Student: The target is a JAB domain-containing protein from Archaea.

Target sequence: MYIRKEALELILGASREIYPNEFGGMLRGTDDVIEEVLLIPGSIFGDRFASTRFDMVPIDHSIIGSVHSHPSNSFEPSGADLRYFKRLGKIHLIVRKPYGSIVDIAAYDRGGKRISLEPKNR

Starting minibinder: SNYIEYLIAVFAIITVLEQLIEGKISKKEAKEKLDYLRKKEKEVAKKFKNRPFSLGYSFDPAFKEERKKILKEGEKLLNEQ

Modelled complex:
Amino acid sequence: MYIRKEALELILGASREIYPNEFGGMLRGTDDVIEEVLLIPGSIFGDRFASTRFDMVPIDHSIIGSVHSHPSNSFEPSGADLRYFKRLGKIHLIVRKPYGSIVDIAAYDRGGKRISLEPKNR
Amino acid sequence: SNYIEYLIAVFAIITVLEQLIEGKISKKEAKEKLDYLRKKEKEVAKKFKNRPFSLGYSFDPAFKEERKKILKEGEKLLNEQ
Repeated sequence: MYIRKEALELILGASREIYPNEFGGMLRGTDDVIEEVLLIPGSIFGDRFASTRFDMVPIDHSIIGSVHSHPSNSFEPSGADLRYFKRLGKIHLIVRKPYGSIVDIAAYDRGGKRISLEPKNR
Repeated sequence: SNYIEYLIAVFAIITVLEQLIEGKISKKEAKEKLDYLRKKEKEVAKKFKNRPFSLGYSFDPAFKEERKKILKEGEKLLNEQ
């Protein structure tokens, strides 16, 4: 899976700027490339966020997955994360402290299995 | 990029207002953070006229009304005495 540099910059920068609050969003792209991040207010996370996006993901085929930050140095998915992954698309990113570069991002499939993530060259 | 810096500033402003609404920070803390963030937002906004279509980054439209509510309620709380 590839990610555009601008999407990577937004994910890392937003996570740093709002720390210790959690960042979240939806991912737009193609089968192979994360192109775009749609920002979501942090207070919306939880059942209302999940319910709203569950209804829209089947309708908007350009939404391929989700992203959120952890306020810790771990990008391991929680049980709640794994529940959301099953319903929020095919690819899911978790970002950890210090939000410095792509090494602080883990990508997972719908089942929570780790997958590769690489920056898209130019 | 300038547009990404703008998005980060606006997103941080919304986050501060959310924290104020939830009672997690004081009015004094919120005003201090917003003074910095709004100056940054205005400075970066001068560097572009329109959202770049080629970048395609935005706030999630499914939560547009929630963002408006946060902005309105947050500003109301800041102005109450």

Tutor: Every structure here is a computed model of the two proteins together, and every binding outcome is a prediction, not a measurement.

Student: What does the first step, Y36R on the binder, do?

Tutor: It scores above the starting design and becomes the baseline. Y36, in helix 2, only grazes target E17, and R36 has no steady contact in this model. A positive charge near that glutamate may help, but the contacts do not establish it.

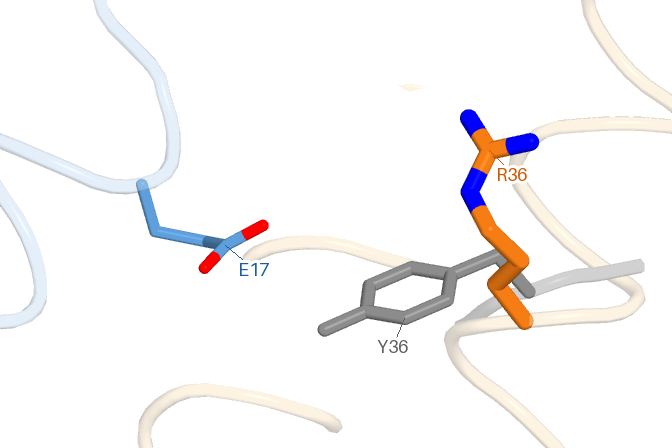
Y36R near target E17, with the old side chain gray, the new one orange and target residues blue. Here and below, any dashes link polar atoms that lie close in one sampled model; the text follows the consensus of the predictions, so the two can differ.

Student: What about I4Y+Y57E+F63L?

Tutor: Predicted affinity is far lower, so the baseline stays. In helix 1, I4 rests against target E6, E9 and L10, whereas tyrosine only brushes the last two. Loop position 57 loses its faint contacts. In helix 3, F63 lies against target I40, I44, F49, T52 and R53, and the smaller leucine misses F49 and R53. Any of these losses could contribute.

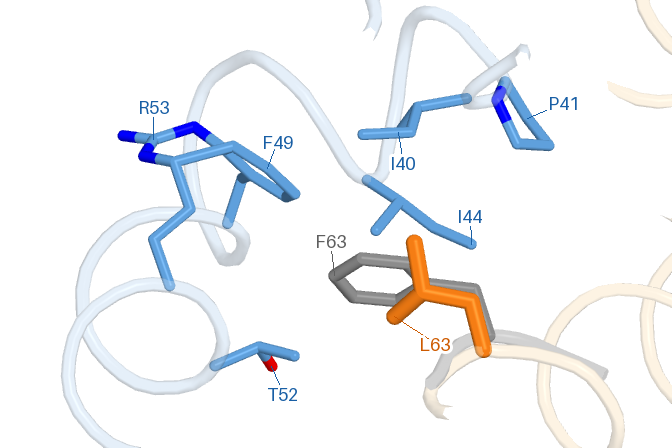
F63L with target I40, I44, F49, T52 and R53.

Student: And L7M+E18L+F63I?

Tutor: It scores about level with the baseline and is not kept. In helix 1, M7 loosens the contact with target L10, and L18 cannot make glutamate's hydrogen bonds to target G42 and S43. I63 keeps target I40 and T52 and finds L38 and M56, so new hydrophobic packing may offset the losses.

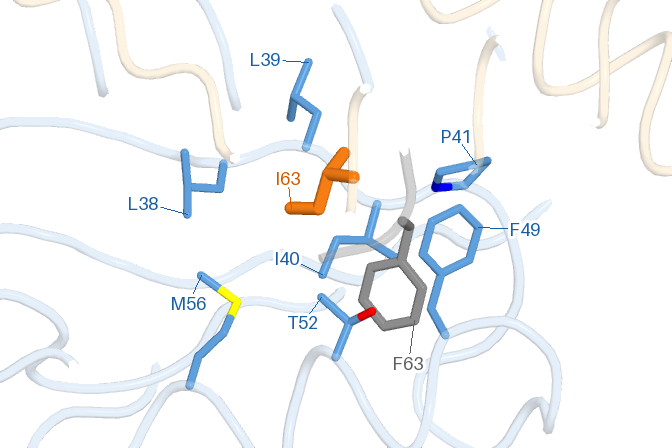
F63I with target L38, I40, T52 and M56.

Student: How does F11N+F59V+F63K fare?

Tutor: It scores far below the baseline. F11, in helix 1, normally sits among target A14, I18, F23, L39 and I40, while the binder's loop residue F59 also meets L39. The variant cannot be placed reliably, plausibly because positions 11 and 63 now offer polar groups to largely hydrophobic surfaces.

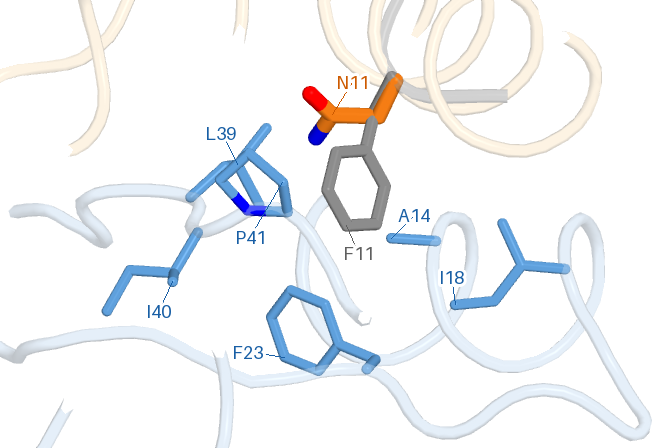
F11N laid onto the earlier pose, with target A14, I18, F23 and L39.

Student: What happens with F59Y+D60N+F63R?

Tutor: It is expected to be a much weaker binder. The pose shifts, and Y59 lets go of target L39. In the same loop, N60 loses aspartate's salt bridge to target R53 and its backbone hydrogen bond to L39. Of the target patch under F63, arginine retains only I40.

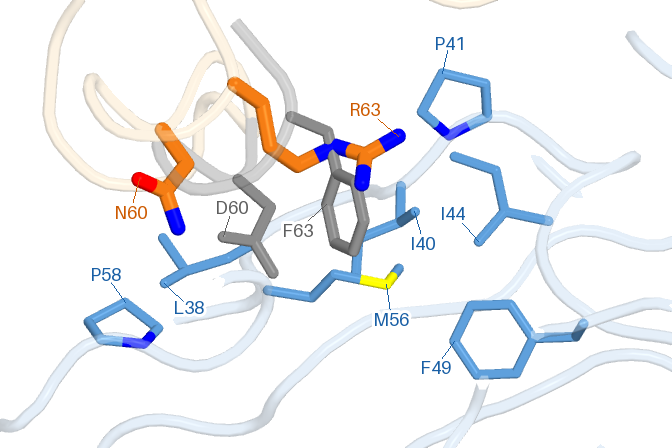
F63R and D60N with target L38, I40, I44 and F49.

Student: What does S1F+F11M do?

Tutor: It is predicted to impair binding. The binder's first residue loses a backbone hydrogen bond to target E9. M11 reaches target L39 and P41 but leaves A14, I18, F23 and I40. A flexible chain may fill this site less well than a ring, though the two replacements are not separated.

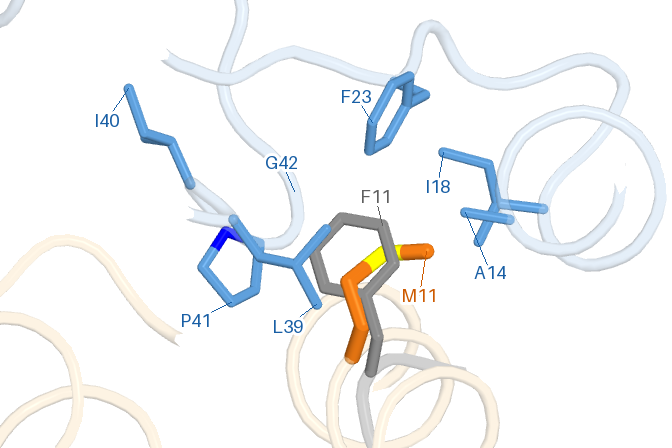
F11M with target I18, F23, L39 and P41.

Student: And E18P+F63W?

Tutor: Predicted affinity is much lower, with no dependable arrangement to inspect. Proline could distort helix 1 and cannot reproduce glutamate's bonds to target G42 and S43. Tryptophan might also be too bulky for the F63 site.

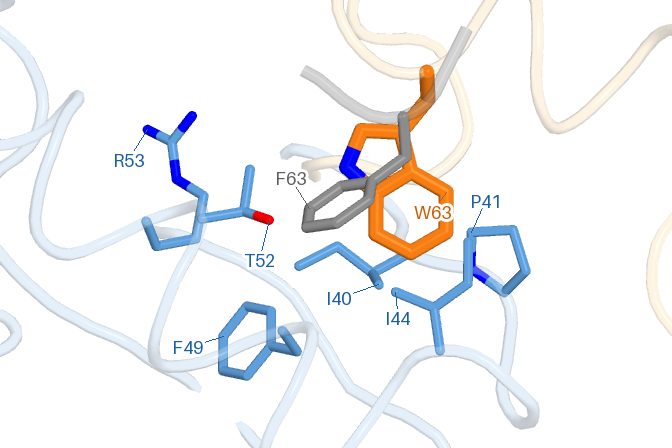
F63W laid onto the earlier pose, with target I40, I44 and F49.

Student: How about T15V+F63K?

Tutor: This step scores below the baseline. V15, in helix 1, preserves threonine's contacts with target I18 and N21. K63 holds only target I44, and binder E18 loses its bonds to the target backbone. That suggests lysine is the costlier replacement, without proving it.

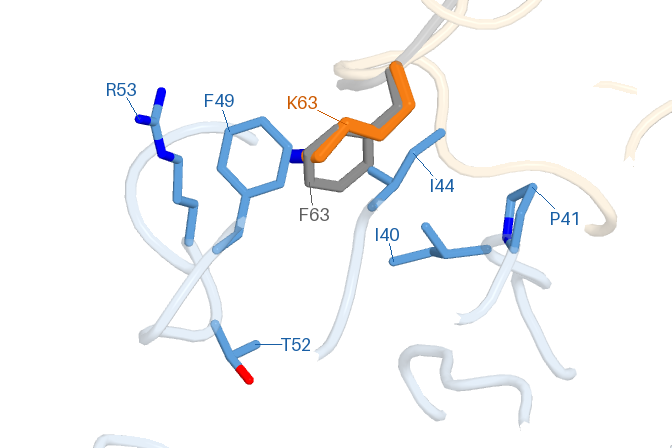
F63K with target I40, I44, F49 and R53.

Student: What does F11D do on its own?

Tutor: It is predicted to impair binding severely, and the model finds no reliable placement. Aspartate removes the ring and would bring a charge against target I18, F23 and L39. Burying that charge without a partner is probably costly.

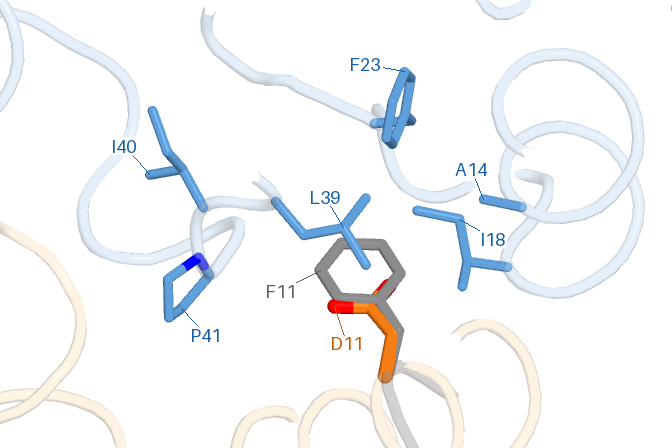
F11D laid onto the earlier pose, with target I18, F23 and L39.

Student: And S58G+L77I?

Tutor: Predicted affinity is higher, and both replacements join Y36R in the baseline. G58 keeps serine's backbone hydrogen bond with target L39, and binder F11 gains target P41. Position 77, in helix 3, makes no lasting contact before or after. Glycine may let the loop settle more easily, but neither replacement is isolated.

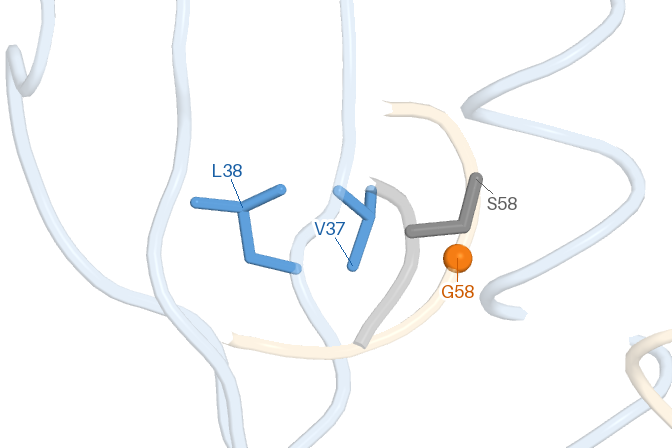
S58G with target V37 and L38.

Student: What comes of E18R+E22N?

Tutor: It scores far below the new baseline. R18 touches target G42 but loses the hydrogen bonds to G42 and S43, perhaps because arginine donates bonds where glutamate accepts them. N22, further along helix 1, gives up a faint contact with target S43.

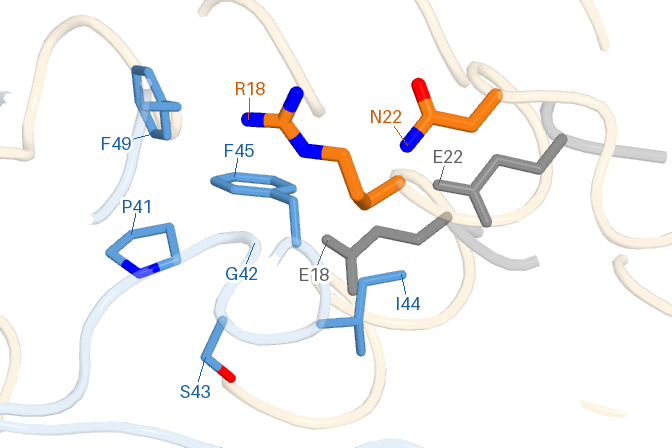
E18R and E22N with target P41, G42 and S43.

Student: How does I8V+G56D+E66Y compare?

Tutor: It is expected to be a weaker binder. V8, in helix 1, still meets target G13, A14 and E17. Loop residue D56 loses glycine's light touch on target E36, possibly through charge repulsion. In helix 3, Y66 gains target P41 and a hydrogen bond to S43 but forfeits a salt bridge to R48.

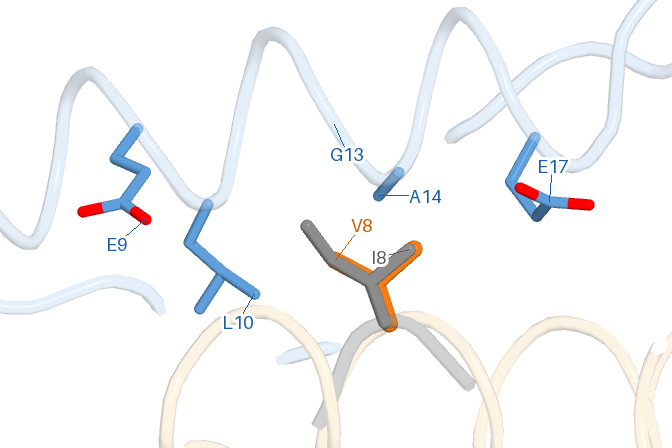
I8V with target G13, A14 and E17.

Student: What about A12G+F63N+E66R?

Tutor: Predicted affinity is far lower, and the complex is too uncertain to read. G12 removes the methyl group that meets target E17 and may loosen helix 1. N63 lacks the hydrophobic ring, and R66 reverses a charge paired with target R48. All are plausible costs.

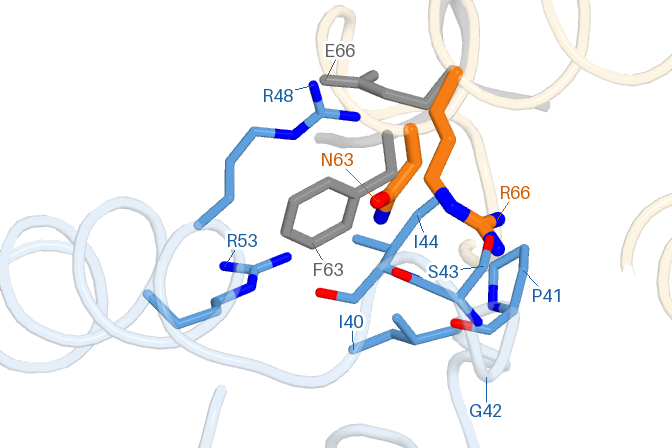
F63N and E66R laid onto the earlier pose, with target I40, I44 and R48.

Student: And G58K?

Tutor: It scores below the baseline. Lysine keeps the backbone bond to target L39 and even adds a salt bridge to E36, while binder F11 loses target P41. The contacts do not clearly explain the drop; the loop may simply favor glycine's flexibility.

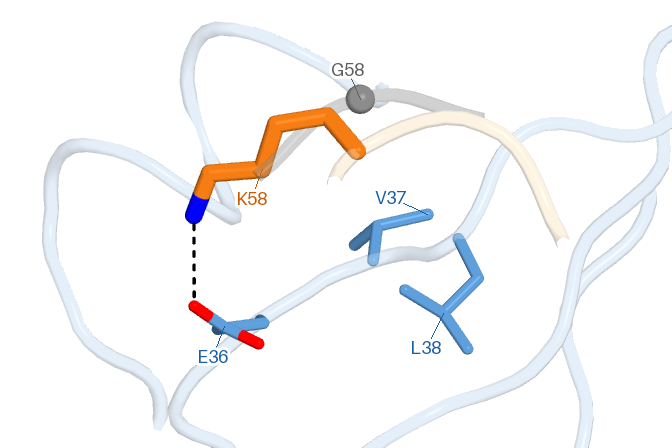
G58K with target E36, V37 and L38.

Student: What does I8T+G58Q give?

Tutor: A much weaker binder is expected. T8 keeps target G13 and A14 but loses E17, Q58 retains the backbone bond to target L39, and binder F63 loses target R53. These changes look small for such a fall. Reduced hydrophobicity at 8 and the loss of glycine may both matter.

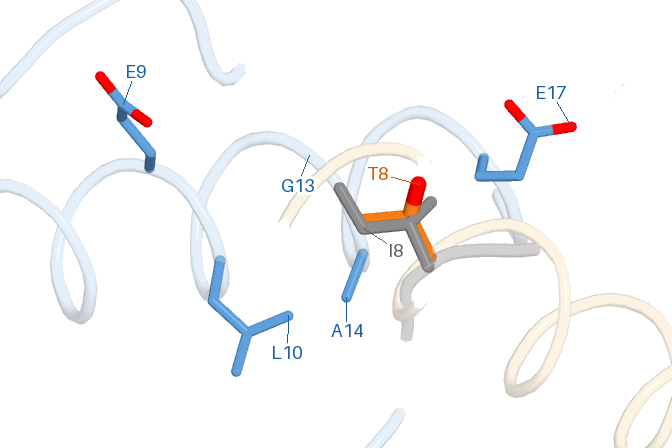
I8T with target G13, A14 and E17.

Student: How about L37T+G58D?

Tutor: It is predicted to impair binding greatly. Position 37, in helix 2, skims target E17 either way. D58 loses the backbone bond to target L39, the pose shifts, and a salt bridge that binder R36 makes with target E17 in the baseline disappears. Repulsion between the new aspartate and target E36 is one possible cause.

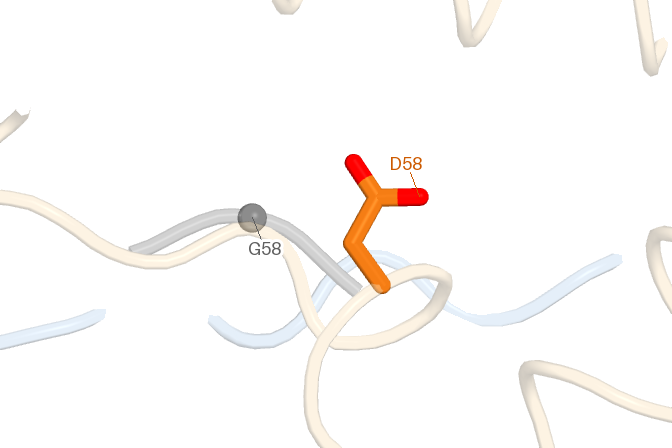
G58D, with the old binder laid onto the new pose.

Student: What happens with I4V+F11Y+E18Q?

Tutor: Predicted affinity is essentially unchanged, and the baseline stays. V4 keeps target E6, E9 and L10. Y11 loses some packing but holds target I18, F23 and L39 and adds hydrogen bonds to the backbone of G24 and I40. Those may compensate for Q18, which loses glutamate's contacts.

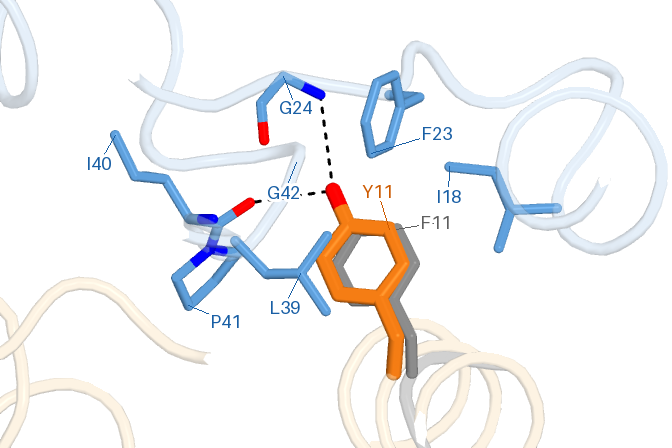
F11Y with target I18, F23, G24, L39 and I40.

Student: And E18W+S54N+F59L?

Tutor: This step is predicted to improve binding, and all three replacements are kept. W18 trades glutamate's bonds to target S43 for a broad ring against G42 and S43, while still bonding to the G42 backbone. Loop residue N54 gains a backbone hydrogen bond to target R4, whereas L59 loses target L39. Binder K24 and D60 form salt bridges with target D47 and R28, respectively, though binder E22 now sits near the like-charged D47. The gain cannot be assigned to one replacement.

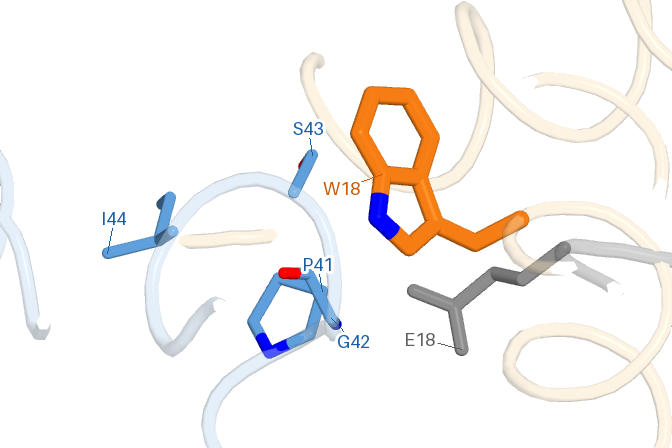
E18W with target P41, G42, S43 and I44.

Student: Which design is best overall?

Tutor: The one carrying E18W+Y36R+S54N+S58G+F59L+L77I. Its predicted affinity is far higher than the starting design's, and its interface is modeled with confidence.

Final sequence: SNYIEYLIAVFAIITVLWQLIEGKISKKEAKEKLDRLRKKEKEVAKKFKNRPFNLGYGLDPAFKEERKKILKEGEKILNEQ

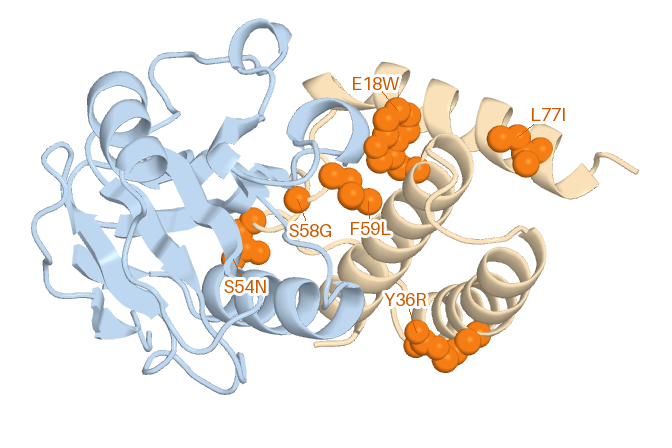
The final complex, with the target pale blue, the binder pale orange and side chains that differ from the start as orange spheres.

Student: So what does this target want from a binder?

Tutor: The predictions favor two hydrophobic anchors. Binder position 11 suits an aromatic ring against target I18, F23 and L39: phenylalanine, or possibly tyrosine. Position 63 suits phenylalanine against target I40 and I44, with isoleucine tolerated in one combination. Nonpolar side chains at binder positions 4 and 8 cover the target helix from E6 to E17.

Around these anchors, the predictions favor glycine at binder position 58, its backbone bonded to target L39, and tryptophan or glutamate at 18, beside target G42 and S43. The best design also pairs its R36, D60 and K24 with target E17, R28 and D47, respectively.

They disfavor aspartate at 11 and lysine at 58, each seen alone. From combined replacements, and so less certainly, they also disfavor asparagine at either anchor, positive charge at 63, proline or arginine at 18, and glutamine or aspartate at 58.